Single-residue changes in a nanobody against an aminoglycoside phosphotransferase domain-containing protein

The starting design is a 121-residue nanobody (VHH), modelled against an aminoglycoside phosphotransferase domain-containing protein from Anaerolineae, of which the sequence shown may be one domain. All structures and outcomes described here come from computation, and none from an assay. Residues are numbered sequentially along each chain, without an antibody numbering scheme.

Target sequence: MSSLGRLPAQERQRLIRPLLDWLAQAGQQVDCQWGGWRITRVGGGGSNLLYRVTNSAHDLAIKFTLRDARDRAGREYAALCVLQEAGLAVAPEPILLDRTSYAQPVVVQTWLDGKVSATPPTSDADWRKLVQHFA

Starting design: QVQLVESGGGLVQPGGSLRLSCAASGITLSDKFVGWYRQAPGKQRELVARSLTPVVTRYADSVKGRFTISRDNDKSTVYLQMNSLKPEDTAVYYCNIKGPEDYFDDDAGSWGQGTQVTVSS

Computed backbone of the complex, before any changes:
């Protein structure tokens, strides 16, 4: 199966966009099905929303996060990209970053138990720890 | 609105050095990947170097140890220092700036018009 994150952005958006549009309007749900996806709201606090979404081909995490001046979503997604390029199979695969279409920035990645929440790197020391830990 | 302009190319003998510059306007470099690609006649464009920070930087195997990508975010400028140049480095070199959403799409982002580098006796 090809890596979803390696497809052109238009193809990734075609698959994922309808689901994101629906989730952005549906509010919080504990367990439901829509558009061929099984959707589970996974824990976490505050205004951050985390969903696990599955179908026969994919098992994904969708994260709606607070918009901030430091582009937390962008930094988180960049970290996933760097880790995937480094060949670290134990890290979630980055699928899609959308910072503009919804009230909250959105990160989509593959689901990996225990790997859906992380503090994004902000300094050279943070980046060095991330690369060193997974190198 | 976004404009990237490369400079610093030219003709150089094997073993020589060149420093390419890419002046960016209409775009902020912070938290973006900057990169250099090259395309020789009749070949596909290939990645030469890509960088997010000095620590998070990758090079094509063919240029490791010889080329260094750098940036100055305050001047909105990207650089490529090319040392120990070889005839096979002859190509048009393109500056690229992209956000993390396009990391694996070699065609995405903002591009300059290119600067010719020719390595010949």
């Amino acid at each position: 199966m090809s890596s979803l994150g390696r497809l052109p952005a238009q193809e990734r958006q075609r698959l994922i966009r309808p689901l994101l549009d629906w989730l952005a309007q549906a509010g919080q749900q504990v367990d439901c099905q829509w558009g061929g996806w099984r959707i589970t709201r996974v824990g976490g606090g505050g205004s951050n929303l985390l969903y696990r979404v599955t179908n026969s081909a994919h098992d994904l995490a969708i994260k709606f996060t607070l918009r901030d001046a430091r582009d937390r979503a962008g930094r988180e997604y960049a970290a996933l990209c760097v880790l995937q390029e480094a060949g670290l199979a134990v890290a979630p695969e980055p699928i899609l970053l959308d910072r503009t279409s919804y009230a909250q920035p959105v990160v989509v990645q593959t689901w990996l138990d225990g790997k859906v929440s992380a503090t994004p790197p902000t300094s050279d020391a943070d980046w060095r720890k991330l690369v060193q830990h997974f190198a | 609105q976004v404009q990237l302009v490369e400079s610093g190319g030219g003709l150089v003998q094997p073993g020589g050095s060149l420093r390419l510059s890419c002046a960016a306007s209409g775009i902020t470099l912070s938290d973006k990947f900057v990169g250099w690609y090259r395309q020789a006649p009749g070949k596909q464009r290939e990645l030469v170097a890509r960088s997010l920070t000095p620590v998070v930087t990758r090079y094509a195997d063919s240029v490791k140890g010889r080329f260094t990508i750098s940036r100055d975010n305050d001047k909105s400028t990207v650089y490529l220092q090319m040392n120990s140049l070889k005839p096979e480095d002859t190509a048009v070199y393109y500056c690229n700036i992209k956000g993390p959403e396009d990391y694996f799409d070699d065609d995405a982002g903002s591009w300059g018009q290119g600067t010719q580098v020719t390595v010949s006796s």

The nanobody sits over a target helix that carries Gly74, Arg75, Ala78, Cys81, Val82, Gln84 and Glu85. From CDR1, Asp31 meets target Arg75, and Phe33 rests on Ala78 and Val82. From CDR2, Arg50 and Arg58 form salt bridges with target Glu85, while Leu52, Val55 and Val56 cover a patch made of target Val82, Asp124, Trp127 and Arg128. From CDR3, Pro100 lies against the helix, Glu101 reaches target Leu97 and Arg99, and Tyr103 and Phe104 gather near target Cys81 and Glu85. Each variant carries one change to the binder and is compared with the working design, the best so far, which at first is the starting design.

Variant 1. Against the target, p.Leu52Lys is predicted to make for an essentially unchanged binder. Leu52, in CDR2, touches target Trp127; the lysine keeps that contact and adds target Ala78. Elsewhere, binder Tyr103 gains target Val82, and binder Asp31 comes close to the like charge of target Asp71. The methylene groups of lysine can plausibly stand in for leucine against an aromatic ring. The change is not kept.

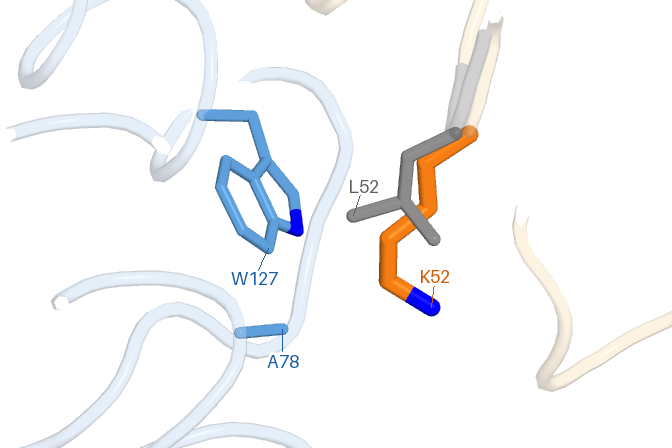
Binder p.Leu52Lys with target Ala78 and Trp127; in the close-ups the old side chain is gray, the new one orange and target residues blue. These views use one predicted model apiece and draw its polar contacts as dashes; the text counts only contacts that most of the models share.

Variant 2. The model suggests that p.Pro100Asn leaves affinity for the target far lower than before. Pro100, in CDR3, lies against target Gly74 and Ala78, whose small size lets a compact ring approach the helix closely. With asparagine the binder cannot be placed reliably, so no new contacts can be described. A polar amide may suit this surface poorly, and the loop also loses the backbone restraint of proline. Pro100 stays.

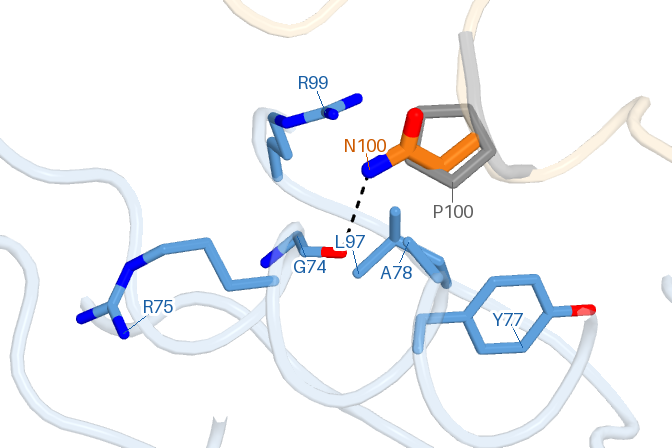
Binder p.Pro100Asn with target Gly74, Tyr77, Ala78 and nearby residues.

Variant 3. Once p.Tyr103Met is introduced, the nanobody is expected to become a much weaker binder. Tyr103, in CDR3, lies on target Cys81 and Glu85 and forms a hydrogen bond to the latter. Methionine is hydrophobic but has neither a flat ring nor a hydroxyl, and the variant yields no dependable arrangement on the target. Either missing feature could be responsible, and the tyrosine is retained.

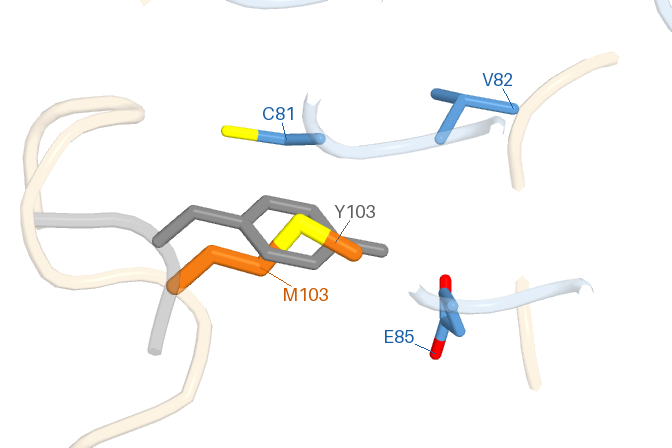
Binder p.Tyr103Met with target Cys81, Val82 and Glu85.

Variant 4. Against the target, p.Leu52Ile makes for a binder of about the same predicted strength. The isoleucine leaves target Trp127 for Val82 and Glu85. Around it, binder Phe33 moves from target Val82 to Cys81, binder Val56 moves from target Trp127 to Val131, and binder Phe104 gains target Arg12, while the salt bridge from binder Arg58 to target Glu85 is lost. The gains and losses appear to cancel, and the working design stays as it is.

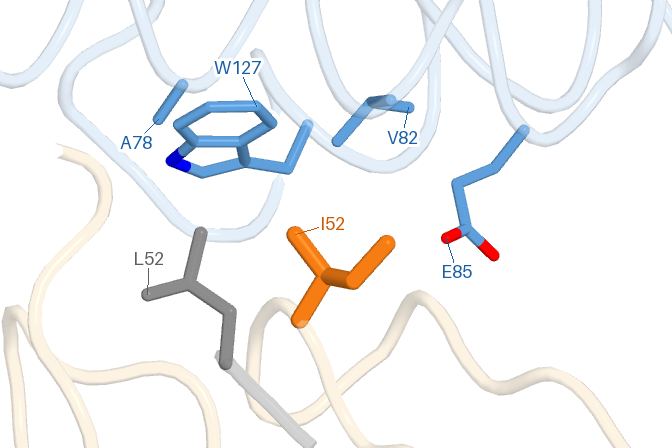
Binder p.Leu52Ile with target Ala78, Val82, Glu85 and Trp127.

Variant 5. The model suggests that p.Glu101Tyr lowers affinity sharply. Glu101, in CDR3, rests against Leu97 on a target strand and forms a salt bridge with Arg99 in a target loop. Tyrosine removes the negative charge and adds a bulky ring, and the position of the binder becomes uncertain. Loss of the ion pair is a likely cause, although this variant cannot separate charge from size. The change is discarded.

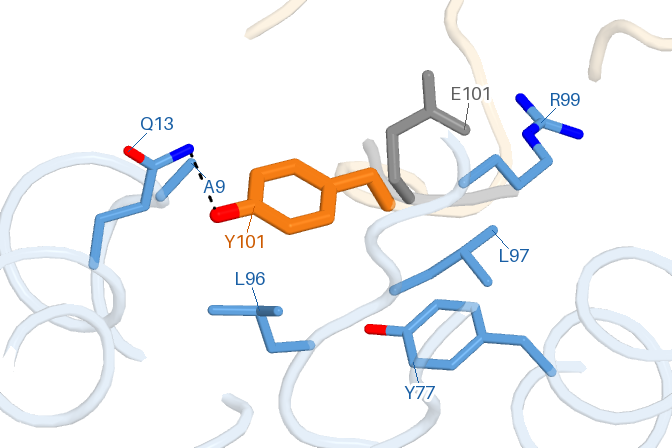
Binder p.Glu101Tyr with target Tyr77, Leu97, Arg99 and nearby residues.

Variant 6. With p.Pro100Val in place, the nanobody is predicted to become a far weaker binder. Valine is nonpolar and close to proline in size, yet no trustworthy complex emerges to show whether it can take over the contacts with target Gly74 and Ala78. Since asparagine fares similarly, polarity alone is an unlikely explanation. The ring of proline, or the shape it imposes on CDR3, is more probably what matters, and Pro100 remains.

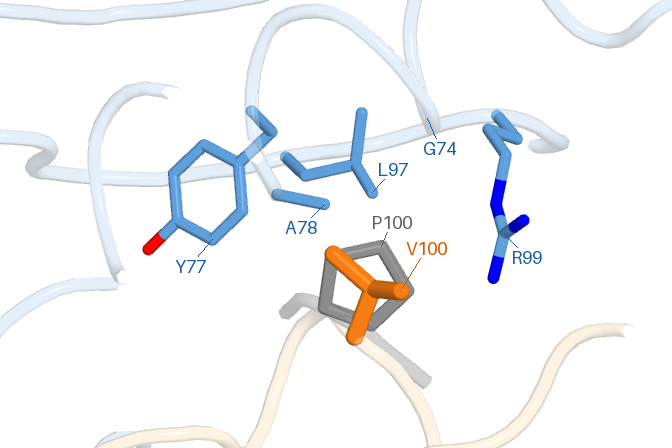
Binder p.Pro100Val with target Gly74, Tyr77, Ala78, Leu97 and Arg99.

Variant 7. Against the target, p.Tyr103Val makes for a much worse binder in the prediction. Valine is far shorter than tyrosine, so it is poorly suited to spanning target Cys81 and Glu85, and its side chain cannot form the hydrogen bond. As with methionine, the model does not settle on a bound arrangement. Hydrophobic character alone seems insufficient here, and the variant is set aside.

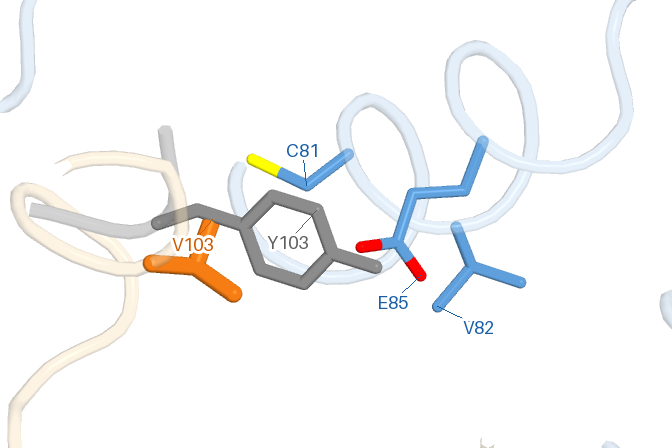
Binder p.Tyr103Val with target Cys81, Val82 and Glu85.

Variant 8. The model suggests that p.Leu52Val leaves affinity roughly where it was. The valine keeps leucine's contact with target Trp127 and adds Val82, which binder Tyr103 also gains and binder Phe33 loses. Binder Val56 reaches target Val131, and binder Pro100 trades target Ala78 for Arg99. With lysine, isoleucine and valine all tolerated, position 52 appears to accommodate different side chains through small rearrangements. None improves on Leu52, which stays.

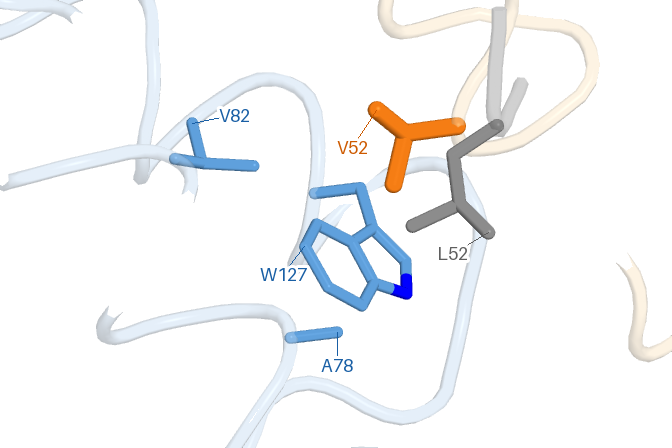
Binder p.Leu52Val with target Ala78, Val82 and Trp127.

Variant 9. Once p.Glu101Gln is introduced, the nanobody is expected to bind far more weakly. Glutamine has nearly the size and shape of glutamate and could in principle still lie against target Leu97, but it has no charge to pair with target Arg99. The binder again cannot be positioned with confidence. Taken with the tyrosine variant, this points to the negative charge as the feature that matters, and Glu101 is kept.

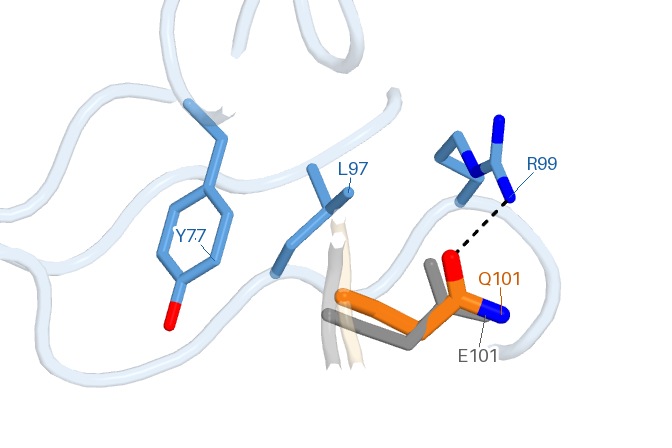
Binder p.Glu101Gln with target Tyr77, Leu97 and Arg99.

Variant 10. Against the target, p.Pro54Asp is predicted to make for a better binder. Pro54, in CDR2, only grazes target Asp124, and the aspartate makes no consistent contact with the target. The differences lie elsewhere: binder Leu52 and Val56 both leave target Trp127, Leu52 settles on target Cys81 and Val82, and binder Phe33 shifts from target Val82 to Cys81. Removing the proline may let CDR2 sit better on the helix, which would make the benefit indirect. This variant becomes the working design.

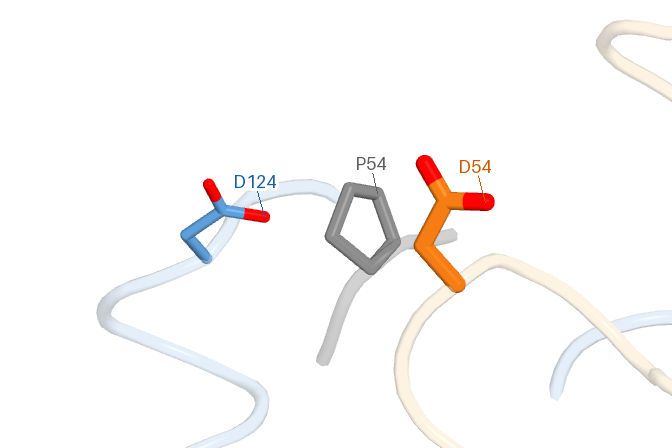
Binder p.Pro54Asp with target Asp124.

Variant 11. The model suggests that p.Asp107Glu raises affinity above that of the working design. Neither the aspartate nor the longer glutamate at this CDR3 position holds a lasting contact with the target, and the charge is the same. In CDR2, binder Thr53 gains target Val82, and binder Asp54 now touches target Asp124, a pairing of like charges that is not obviously helpful. The contacts do not clearly explain the improvement. The change is carried forward together with p.Pro54Asp.

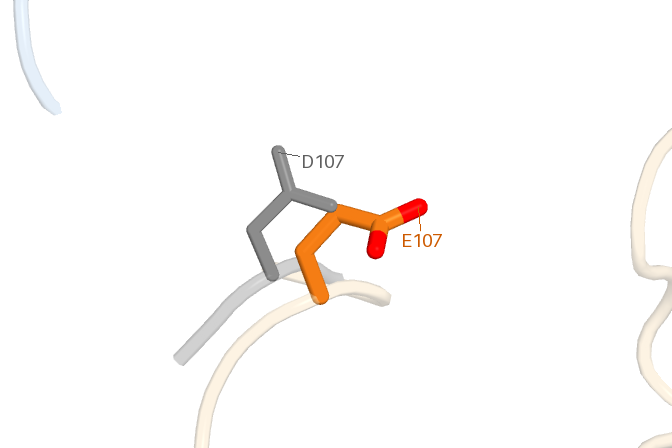
Binder p.Asp107Glu, with no target residue near enough to be drawn.

Variant 12. Once p.Tyr103Leu is introduced, the nanobody becomes a much weaker binder in the model. Leucine keeps the tyrosine's contact with target Cys81 but loses the hydrogen bond to target Glu85. Binder Asp54, Val56 and Phe104 also lose their contacts with target Asp124, Glu85 and Gly5, respectively. Methionine, valine and leucine all lack the hydroxyl, which supports a role for that bond, although all lack the aromatic ring as well. The working design keeps Tyr103.

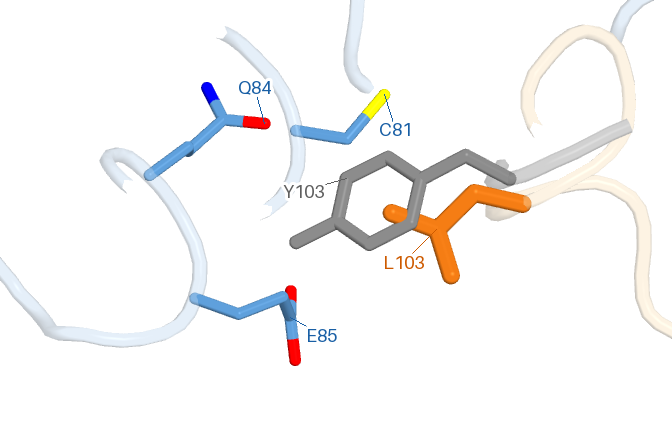
Binder p.Tyr103Leu with target Cys81, Gln84 and Glu85.

Variant 13. Against the target, p.Arg58Ile is expected to make for a far worse binder. Arg58, in CDR2, lies along target Glu85 and forms a salt bridge with it; isoleucine still touches the glutamate but offers it no countercharge. Binder Leu52 loses target Cys81 and Glu85, and binder Thr53 loses target Val82. New contacts from binder Val55 to target Asp124 and from binder Tyr103 to target Glu85 do not compensate. Because the bridge also disappears in variant 4 at no net cost, the drop may reflect the loosening of CDR2 from the helix as well as the missing charge. Arg58 is retained.

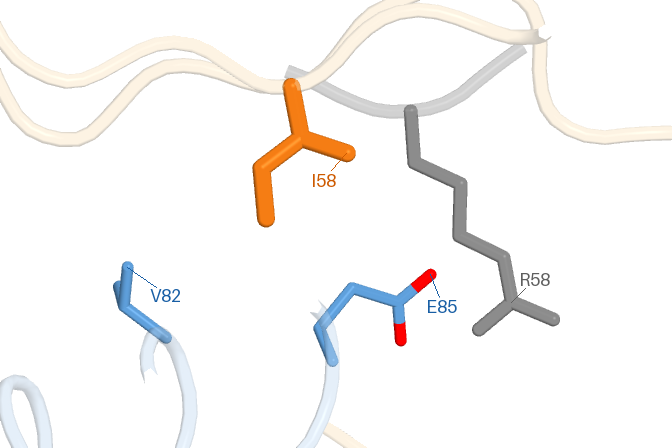
Binder p.Arg58Ile with target Val82 and Glu85.

Variant 14. The model suggests that p.Phe104Ile leaves affinity much lower than before. In the working design, Phe104 of CDR3 has left its starting partners and lies against target Gly5, Arg6, Arg12 and Pro94. Isoleucine keeps Gly5 and Arg12 but reaches neither Arg6 nor Pro94. Binder Tyr103 picks up target Pro94, and binder Asp54 loses target Asp124. A side chain that branches next to the backbone may fit this site poorly or strain the loop. The change is not adopted.

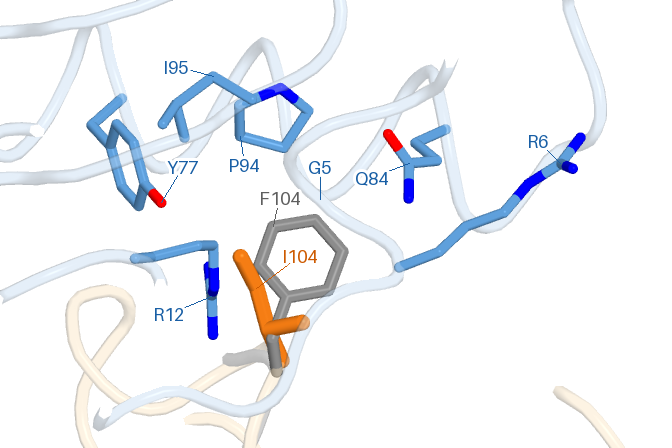
Binder p.Phe104Ile with target Gly5, Arg6, Arg12, Pro94 and nearby residues.

Variant 15. With p.Phe104Leu introduced, the nanobody is predicted to become a tighter binder. Like isoleucine, leucine keeps target Gly5 and Arg12, gives up Arg6 and Pro94, and leaves Pro94 to binder Tyr103. Unlike isoleucine, it reaches Ile95 on a target strand, and binder Asp105 gains target Ala9. The two isomers have the same size, so shape is the likely difference: leucine, like phenylalanine, branches one carbon farther from the backbone. The change is kept.

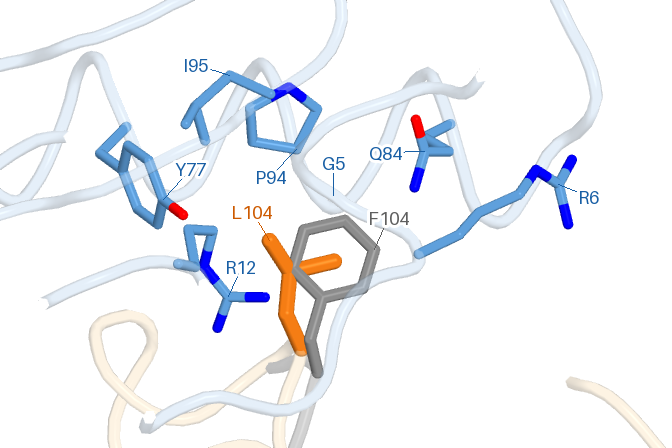
Binder p.Phe104Leu with target Gly5, Arg12, Pro94, Ile95 and nearby residues.

The best design overall is variant 15, which combines p.Pro54Asp, p.Asp107Glu and p.Phe104Leu. It is predicted to bind far better than the starting design, and its interface is modelled with confidence.

Final design: QVQLVESGGGLVQPGGSLRLSCAASGITLSDKFVGWYRQAPGKQRELVARSLTDVVTRYADSVKGRFTISRDNDKSTVYLQMNSLKPEDTAVYYCNIKGPEDYLDDEAGSWGQGTQVTVSS

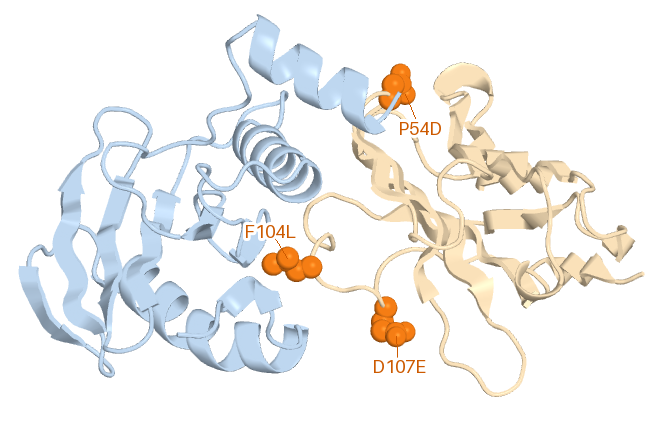
The whole final complex, with the target pale blue, the binder pale orange and the side chains that differ from the start shown as orange spheres.

The predictions favor a binder that covers the target helix from Ala78 to Ala86 and meets the charges on Glu85 and Arg99. Target Glu85 takes salt bridges from binder Arg50 and Arg58 and a hydrogen bond from binder Tyr103, while target Arg99 calls for a negative charge at binder position 101. Proline is preferred at position 100, against target Ala78, and leucine at 104, against target Gly5, Arg12 and Ile95. Binder Phe33, Leu52, Thr53 and Val56 cover the helix's nonpolar face. Of these four only position 52 is varied, and it tolerates several side chains in the starting design; Arg50 is also untested. Asp54 and Glu107 are favored without steady target contacts in the final complex, probably for indirect reasons. The predictions argue against neutral residues at 101, aliphatic or methionine side chains at 103, asparagine or valine at 100, and isoleucine at 58 or 104.